User: A glutamate in a loop of my target, a DUF1871 domain-containing protein from Bacillales, sits among exposed phenylalanines and other acidic residues. How does this antibody Fv meet it?
Target: MNTAEMNTQLVLLLKKWDPFKVGPNHYDTEIADVIQATHSTEDSKHLAGAIQHIYEFSFEEFIPFIHCEVIAEKLLHIKNQASCSL
Starting Fv: VH: QVQLVQSGAEVKETGESLNISCKVSGNTPTRFSVSWVRQMPGNGLEWMGRIQLEFSIINYRPSFQGHVTISADKSTSTAYLQWRSLKASDTAMYYCARLHTKVPPSQPKASPDDIWGQGTMVTVSS VL: EIVMTQSPLTLPVTPGAPASISCRSSQSVEDYFGINYLDWYLQKPGQSPQLLIYLASYRDSGVPDRFSGSGSGTDFTLKISRVEAEDVGVYYCMQSHEGFDFGQGTRLEIK

In silico complex, binder last:
Amino acid sequence: MNTAEMNTQLVLLLKKWDPFKVGPNHYDTEIADVIQATHSTEDSKHLAGAIQHIYEFSFEEFIPFIHCEVIAEKLLHIKNQASCSL
Amino acid sequence: QVQLVQSGAEVKETGESLNISCKVSGNTPTRFSVSWVRQMPGNGLEWMGRIQLEFSIINYRPSFQGHVTISADKSTSTAYLQWRSLKASDTAMYYCARLHTKVPPSQPKASPDDIWGQGTMVTVSS
Amino acid sequence: EIVMTQSPLTLPVTPGAPASISCRSSQSVEDYFGINYLDWYLQKPGQSPQLLIYLASYRDSGVPDRFSGSGSGTDFTLKISRVEAEDVGVYYCMQSHEGFDFGQGTRLEIK
């Protein structure tokens, strides 16, 4: 899987997540930032922290860290599928 | 530039309802959250809950959930704290505040926009 | 909820002397980036709280440099190098890592 195909799957996952229940199309800026963070780490807790920072800063509303961990693990799973296609 | 202006002091009796307000004035960002903070006489500060005004996303401290109602009117940029039936133990100063959140990873040194209202004194007699 | 414990609860200080206030949290307020979400507030008599220090060690705009914050994880300290009469009030630490929790406050008094 190339980077463009991977990013498409990451976008679809994050749009479906909708952590504040405001609709999938209210997160374009946050999704772009999370994709960049996903490319720069292999650690699910570090990525979960980045997701929490991005969304909490932008919306001024809390997200439990455990919810950010769940989505971070799914993002890294997609990324790991790309690297397993040797 | 942004100010939080609270409604005036209240003197009430046990069992009465109450609605106090916090109006956001000035050049308000699209996404803006208001916290309510209680200070009982002679005591410290207690965070009660927060509402995000754009989408009405509400979080309560568990000990306050079910005892007060936090709401907002987006068209007037006003947050509310409401009691259905006041108790003498509700006697306190109530502040509204914009408390800062987590910083973005790209700008960890950004100064927060911490803003506090002037407070609303609520006195409940039995 | 994170329990925030301040000491001392009352701090009498001679004008011009240094002051030090401790704040301890029941769990770490440091994130995975090493950022400590620990703020210090001052509530002067009859006033709303005002931010002094954010993210453990950064002074808010307009706060004199005699105020400094330090610490990480669960242990934090606010220092005032030379206490002035205008510094009288109650000092609160607050964590913003997971929700918001205030310490019980430290009343600074001039003796």

Model: Numbering sequentially along each chain, that is target E60, met by heavy-chain S33, R50 and R98. Heavy-chain CDR-H3 and light-chain CDR-L1 lie against the neighbouring helix, around target H53. All structures and binding outcomes here are predicted, not measured.

User: Take heavy-chain R50S/R98N/P104A. R50 hydrogen-bonds to the target's E60 backbone and packs against F62, R98 salt-bridges E60, and P104 rests on F57. Is this variant a stronger or weaker binder than the start?

Model: Neither, it is predicted to be about on par, so the start remains the running best. S50 loses steady contact, N98 hydrogen-bonds to target E60, and A104 still meets F57. Heavy-chain H100 newly reaches target E60 and F62, perhaps offsetting the losses.

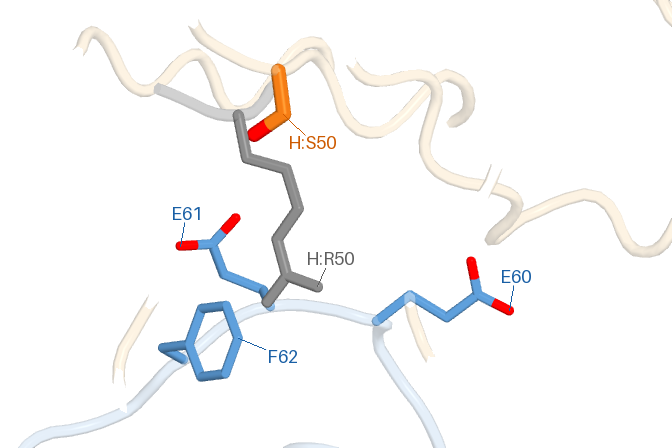
Heavy-chain R50S, with the old side chain in gray, the new one in orange, and target E60, E61 and F62 in blue. In every panel, a dashed line is a polar contact in that particular model; a bond that most other predictions lack is treated as absent in the text.

User: Heavy-chain S33 hydrogen-bonds with target E60, involving both backbones. Give me a call on S33R: keep, cut, or indifferent?

Model: Cut; predicted binding worsens. R33 packs against target E60 and bonds to its backbone, but forms no salt bridge. Its own backbone bond disappears, as does the one from heavy-chain Q52 to target F59. Arginine probably crowds this spot.

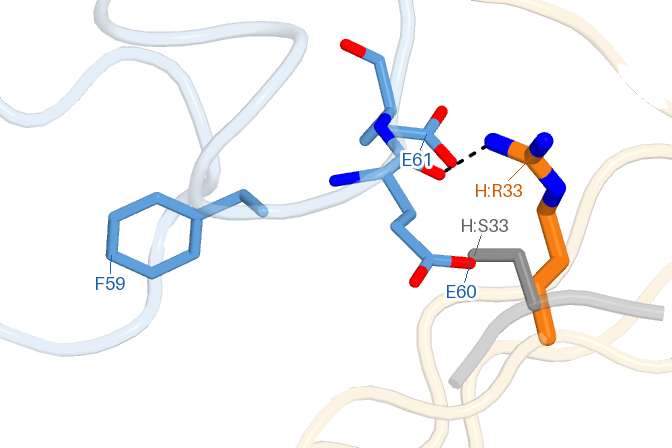
Heavy-chain S33R beside target F59, E60 and E61.

User: Heavy-chain T101 only grazes target E56 and E60. Would T101V help or hurt the interaction?

Model: It is predicted to help, and joins the running best. V101 packs against target E56, E60 and F62. Valine has a methyl in place of threonine's hydroxyl, which likely suits the aromatic ring and the glutamates' carbon stems.

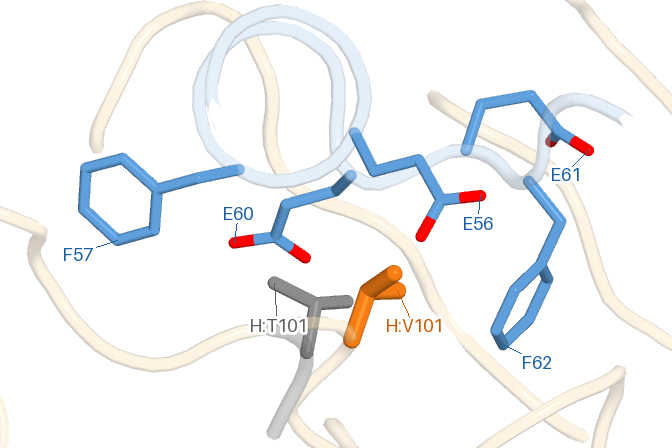
Heavy-chain T101V with target E56, F57, E60, E61 and F62.

User: Heavy-chain F32 just brushes target E60. Is the F32R variant stronger or weaker than the running best?

Model: About level in the prediction, so it is left out. R32 salt-bridges target E60, while heavy-chain S33 trades a bond to that residue's backbone for one to its side chain. With heavy-chain R98 already pairing with the glutamate, more charge may add little.

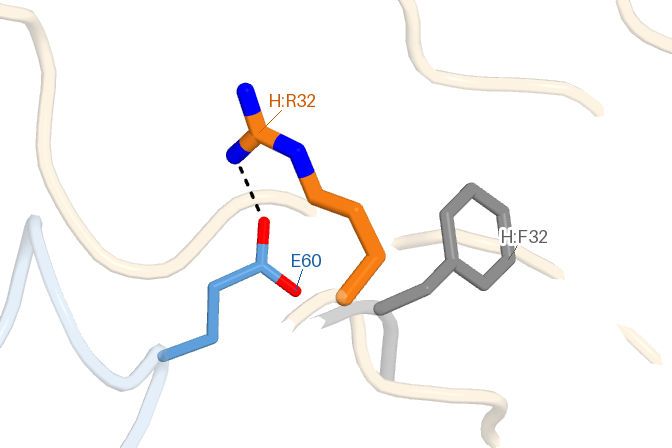
Heavy-chain F32R next to target E60.

User: Heavy-chain H100 has no steady contact with the target. What is the call on H100R?

Model: Indifferent; computed binding is flat, and H100 stays. R100 finds no steady partner either. Heavy-chain R31 loses its bond to the target's H26 backbone and heavy-chain P105 leaves target H53, apparently at little cost.

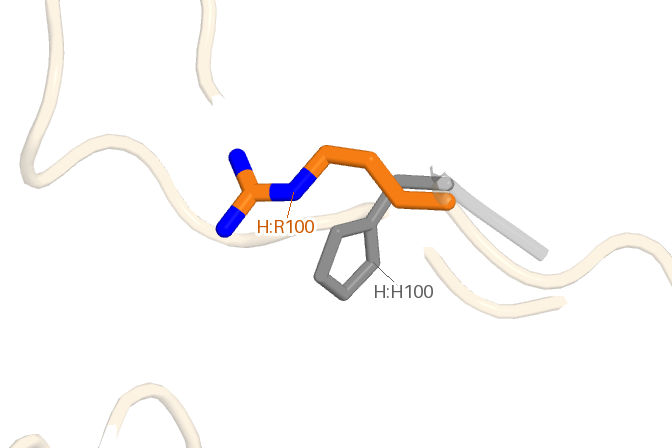
Heavy-chain H100R, with no target residue close enough to draw.

User: Heavy-chain P105 lies against target H53 and F57. Would P105T help or hurt?

Model: Neither, really, as modelled, so proline stays. T105 holds target H53 but gives up F57, suggesting that contact is dispensable here.

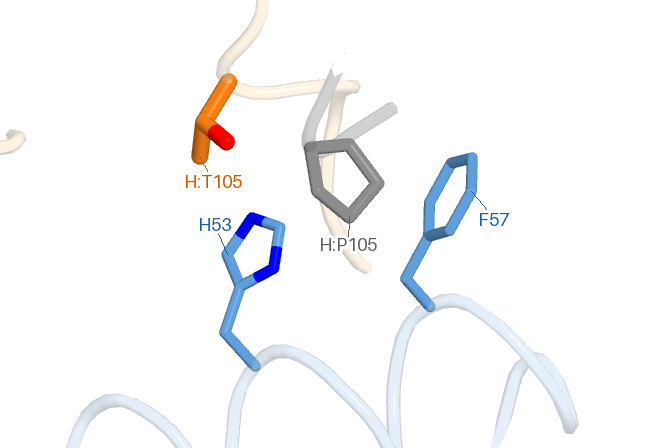
Heavy-chain P105T with target H53 and F57.

User: Heavy-chain F55 packs against target V22, H26 and F59. Does F55S make a stronger or weaker binder?

Model: Weaker, by prediction, so it is dropped. S55 only skims target V22 and E61. A small polar side chain presumably cannot cover the largely hydrophobic patch that the ring buries.

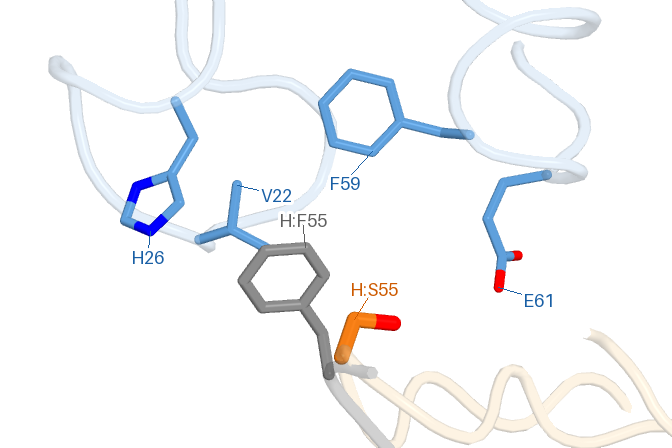
Heavy-chain F55S with target V22, H26, F59 and E61.

User: Heavy-chain R98 salt-bridges target E60. Keep, cut, or indifferent on R98N by itself?

Model: Cut; binding is expected to worsen. N98 offers only a neutral hydrogen bond to target E60. Heavy-chain R50 also loses a salt bridge to target E61, and heavy-chain V101 slips off target E56. The charge pair likely helps position these loops, though the earlier variant containing R98N came out level, so its value seems to depend on context.

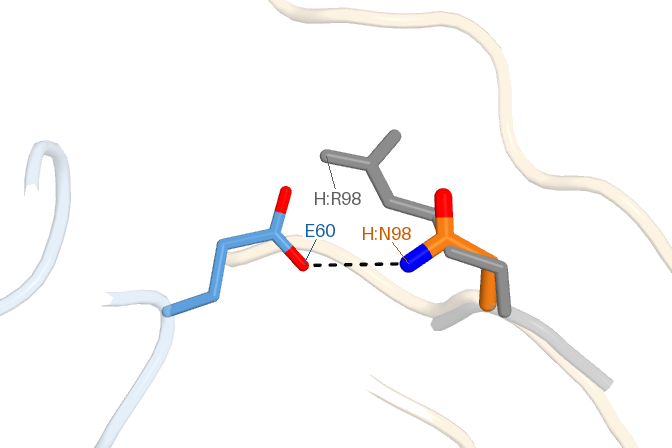
Heavy-chain R98N facing target E60.

User: Consider heavy-chain S33Y/V101A with light-chain Y32S. S33 bonds to target E60, V101 packs against E56, E60 and F62, and Y32 leans on K45. Would that help or hurt?

Model: It is predicted to hurt badly, and is discarded. The Fv has no reliable placement on the target, so new contacts cannot be read. Crowding at heavy-chain 33 and lost packing at the other positions are plausible, but no single substitution can be blamed.

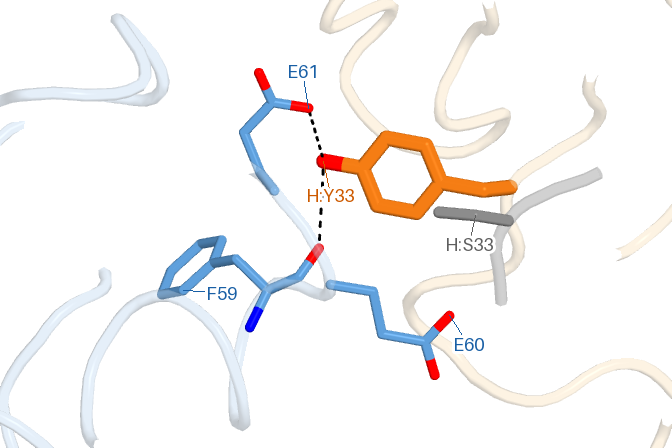
Heavy-chain S33Y near target F59, E60 and E61.

User: Back to heavy-chain P105, on target H53 and F57. Is P105I stronger or weaker than the running best?

Model: Neither, in the model, so it is not adopted. I105 packs against target H53 without F57, and light-chain Y37 gains a hydrogen bond to that histidine. With threonine also tolerated, the position appears permissive.

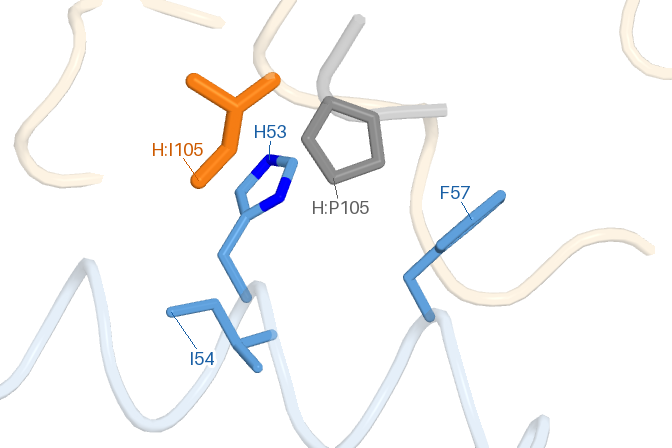
Heavy-chain P105I with target H53, I54 and F57.

User: Light-chain Y32 rests against target K45. Your call on Y32F?

Model: Indifferent; predicted binding holds steady, and tyrosine stays. F32 packs against target K45 and F65, so the hydroxyl seems unnecessary.

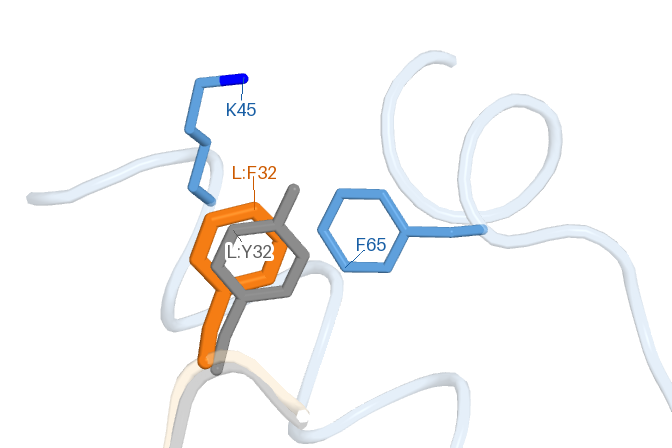
Light-chain Y32F with target K45 and F65.

User: Heavy-chain R50 now bonds to the target's E60 backbone, and both packs against and salt-bridges E61. Would R50H help or hurt?

Model: Help, according to the prediction, so it enters the running best alongside heavy-chain T101V. H50 hydrogen-bonds to target E61 and packs against E61 and F62. A compact polar ring can serve both the acid and the aromatic, which may outweigh the lost salt bridge.

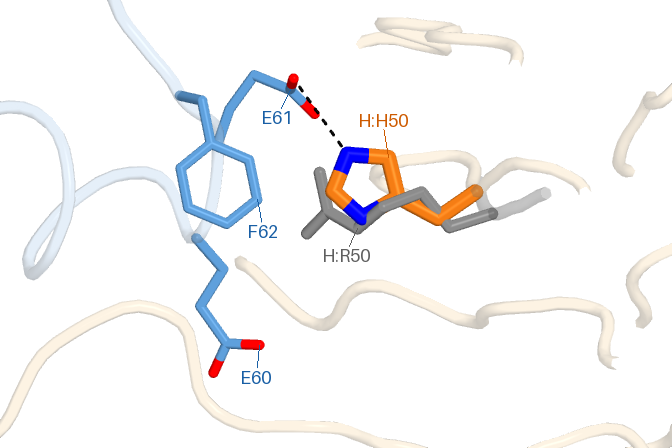
Heavy-chain R50H with target E60, E61 and F62.

User: Heavy-chain I57 contacts target F20, V22 and E61. Is the I57L variant stronger or weaker?

Model: Its predicted binding is about the same, so the running best stands. L57 retains target F20 and E61 but not V22, and heavy-chain N59 loses its bond to target E61. Either branched hydrophobe seems adequate.

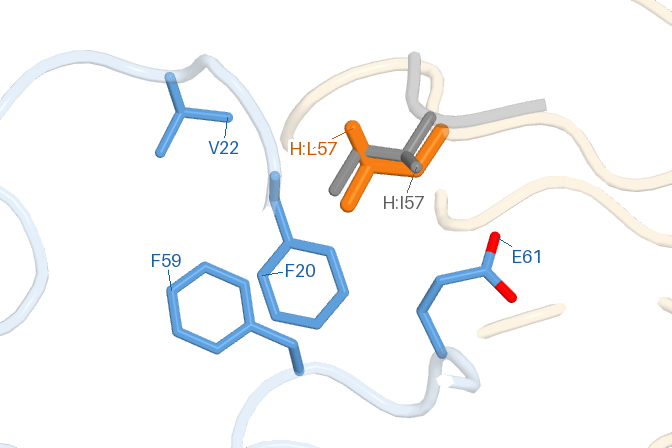
Heavy-chain I57L with target F20, V22, F59 and E61.

User: Heavy-chain R31 salt-bridges target E30, hydrogen-bonds to S58 and the H26 backbone, and packs against F59. Keep, cut, or indifferent on R31L?

Model: Cut; modelled binding worsens. L31 preserves only the packing against target F59. Leucine can mimic arginine's carbon stem but not its charged tip, whose polar contacts probably account for the difference.

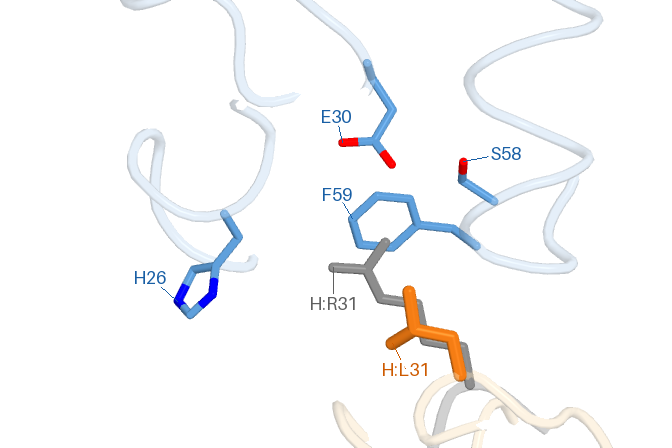
Heavy-chain R31L with target H26, E30, S58 and F59.

User: Consider heavy-chain I57L/H100R with light-chain S96R. I57 touches target F20, V22 and E61, H100 has no steady contact, and S96 grazes F62. Would that help or hurt?

Model: It is predicted to help, and becomes the running best. L57 packs against target F20 and E61, while R100 just brushes E60 and R96 just brushes F62. Heavy-chain P105 gains target I54, and heavy-chain R31 loses its bonds to target H26 and S58. These contacts do not explain the gain. Extra positive charge near an acidic loop might, but both heavy-chain substitutions were level singly and light-chain S96R never appears alone, so credit stays with the combination.

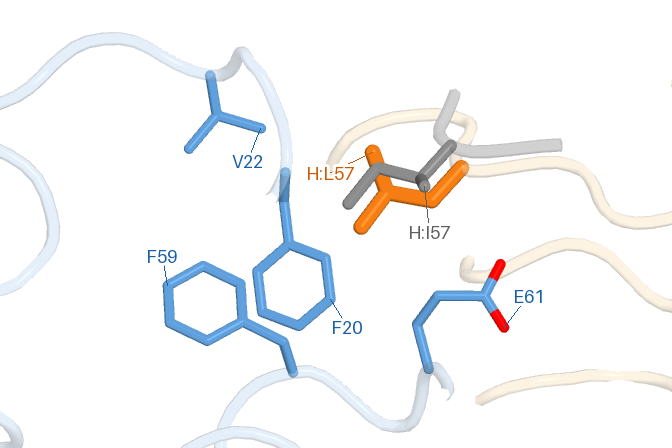
Heavy-chain I57L with target F20, V22, F59 and E61.

User: Which design is best overall?

Model: That one, carrying heavy-chain R50H/I57L/H100R/T101V and light-chain S96R. It is predicted to bind far better than the start, with a confidently modelled interface.
Final Fv: VH: QVQLVQSGAEVKETGESLNISCKVSGNTPTRFSVSWVRQMPGNGLEWMGHIQLEFSLINYRPSFQGHVTISADKSTSTAYLQWRSLKASDTAMYYCARLRVKVPPSQPKASPDDIWGQGTMVTVSS VL: EIVMTQSPLTLPVTPGAPASISCRSSQSVEDYFGINYLDWYLQKPGQSPQLLIYLASYRDSGVPDRFSGSGSGTDFTLKISRVEAEDVGVYYCMQRHEGFDFGQGTRLEIK

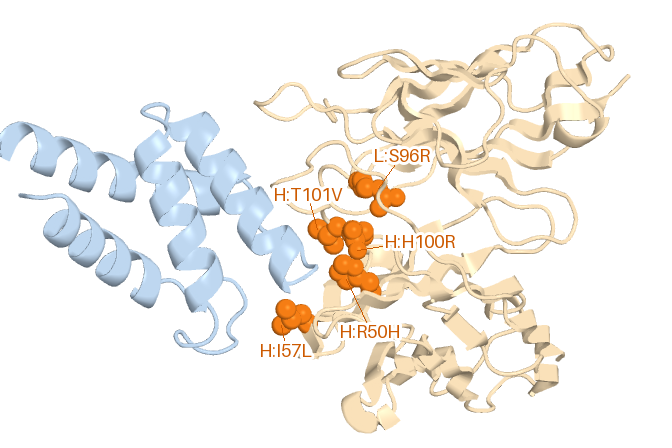
The final complex, with the target in pale blue, the binder in pale orange, and side chains that differ from the start as orange spheres.

User: So what does this target want from a binder?

Model: The predictions favor a close fit around target E60, E61 and F62, supplied by the heavy chain: a small serine at 33, arginine at 98, a compact hydrophobe like valine at 101, and histidine at 50. Nearby, they favor an aromatic at heavy-chain 55 over target V22, H26 and F59, and arginine at heavy-chain 31 for target E30.

There is latitude at heavy-chain 105, between isoleucine and leucine at heavy-chain 57, and between tyrosine and phenylalanine at light-chain 32. The predictions argue against bulk at heavy-chain 33, shrinking heavy-chain 55, or neutralizing heavy-chain 31 or 98 on its own, and an added salt bridge is no guarantee of better predicted binding.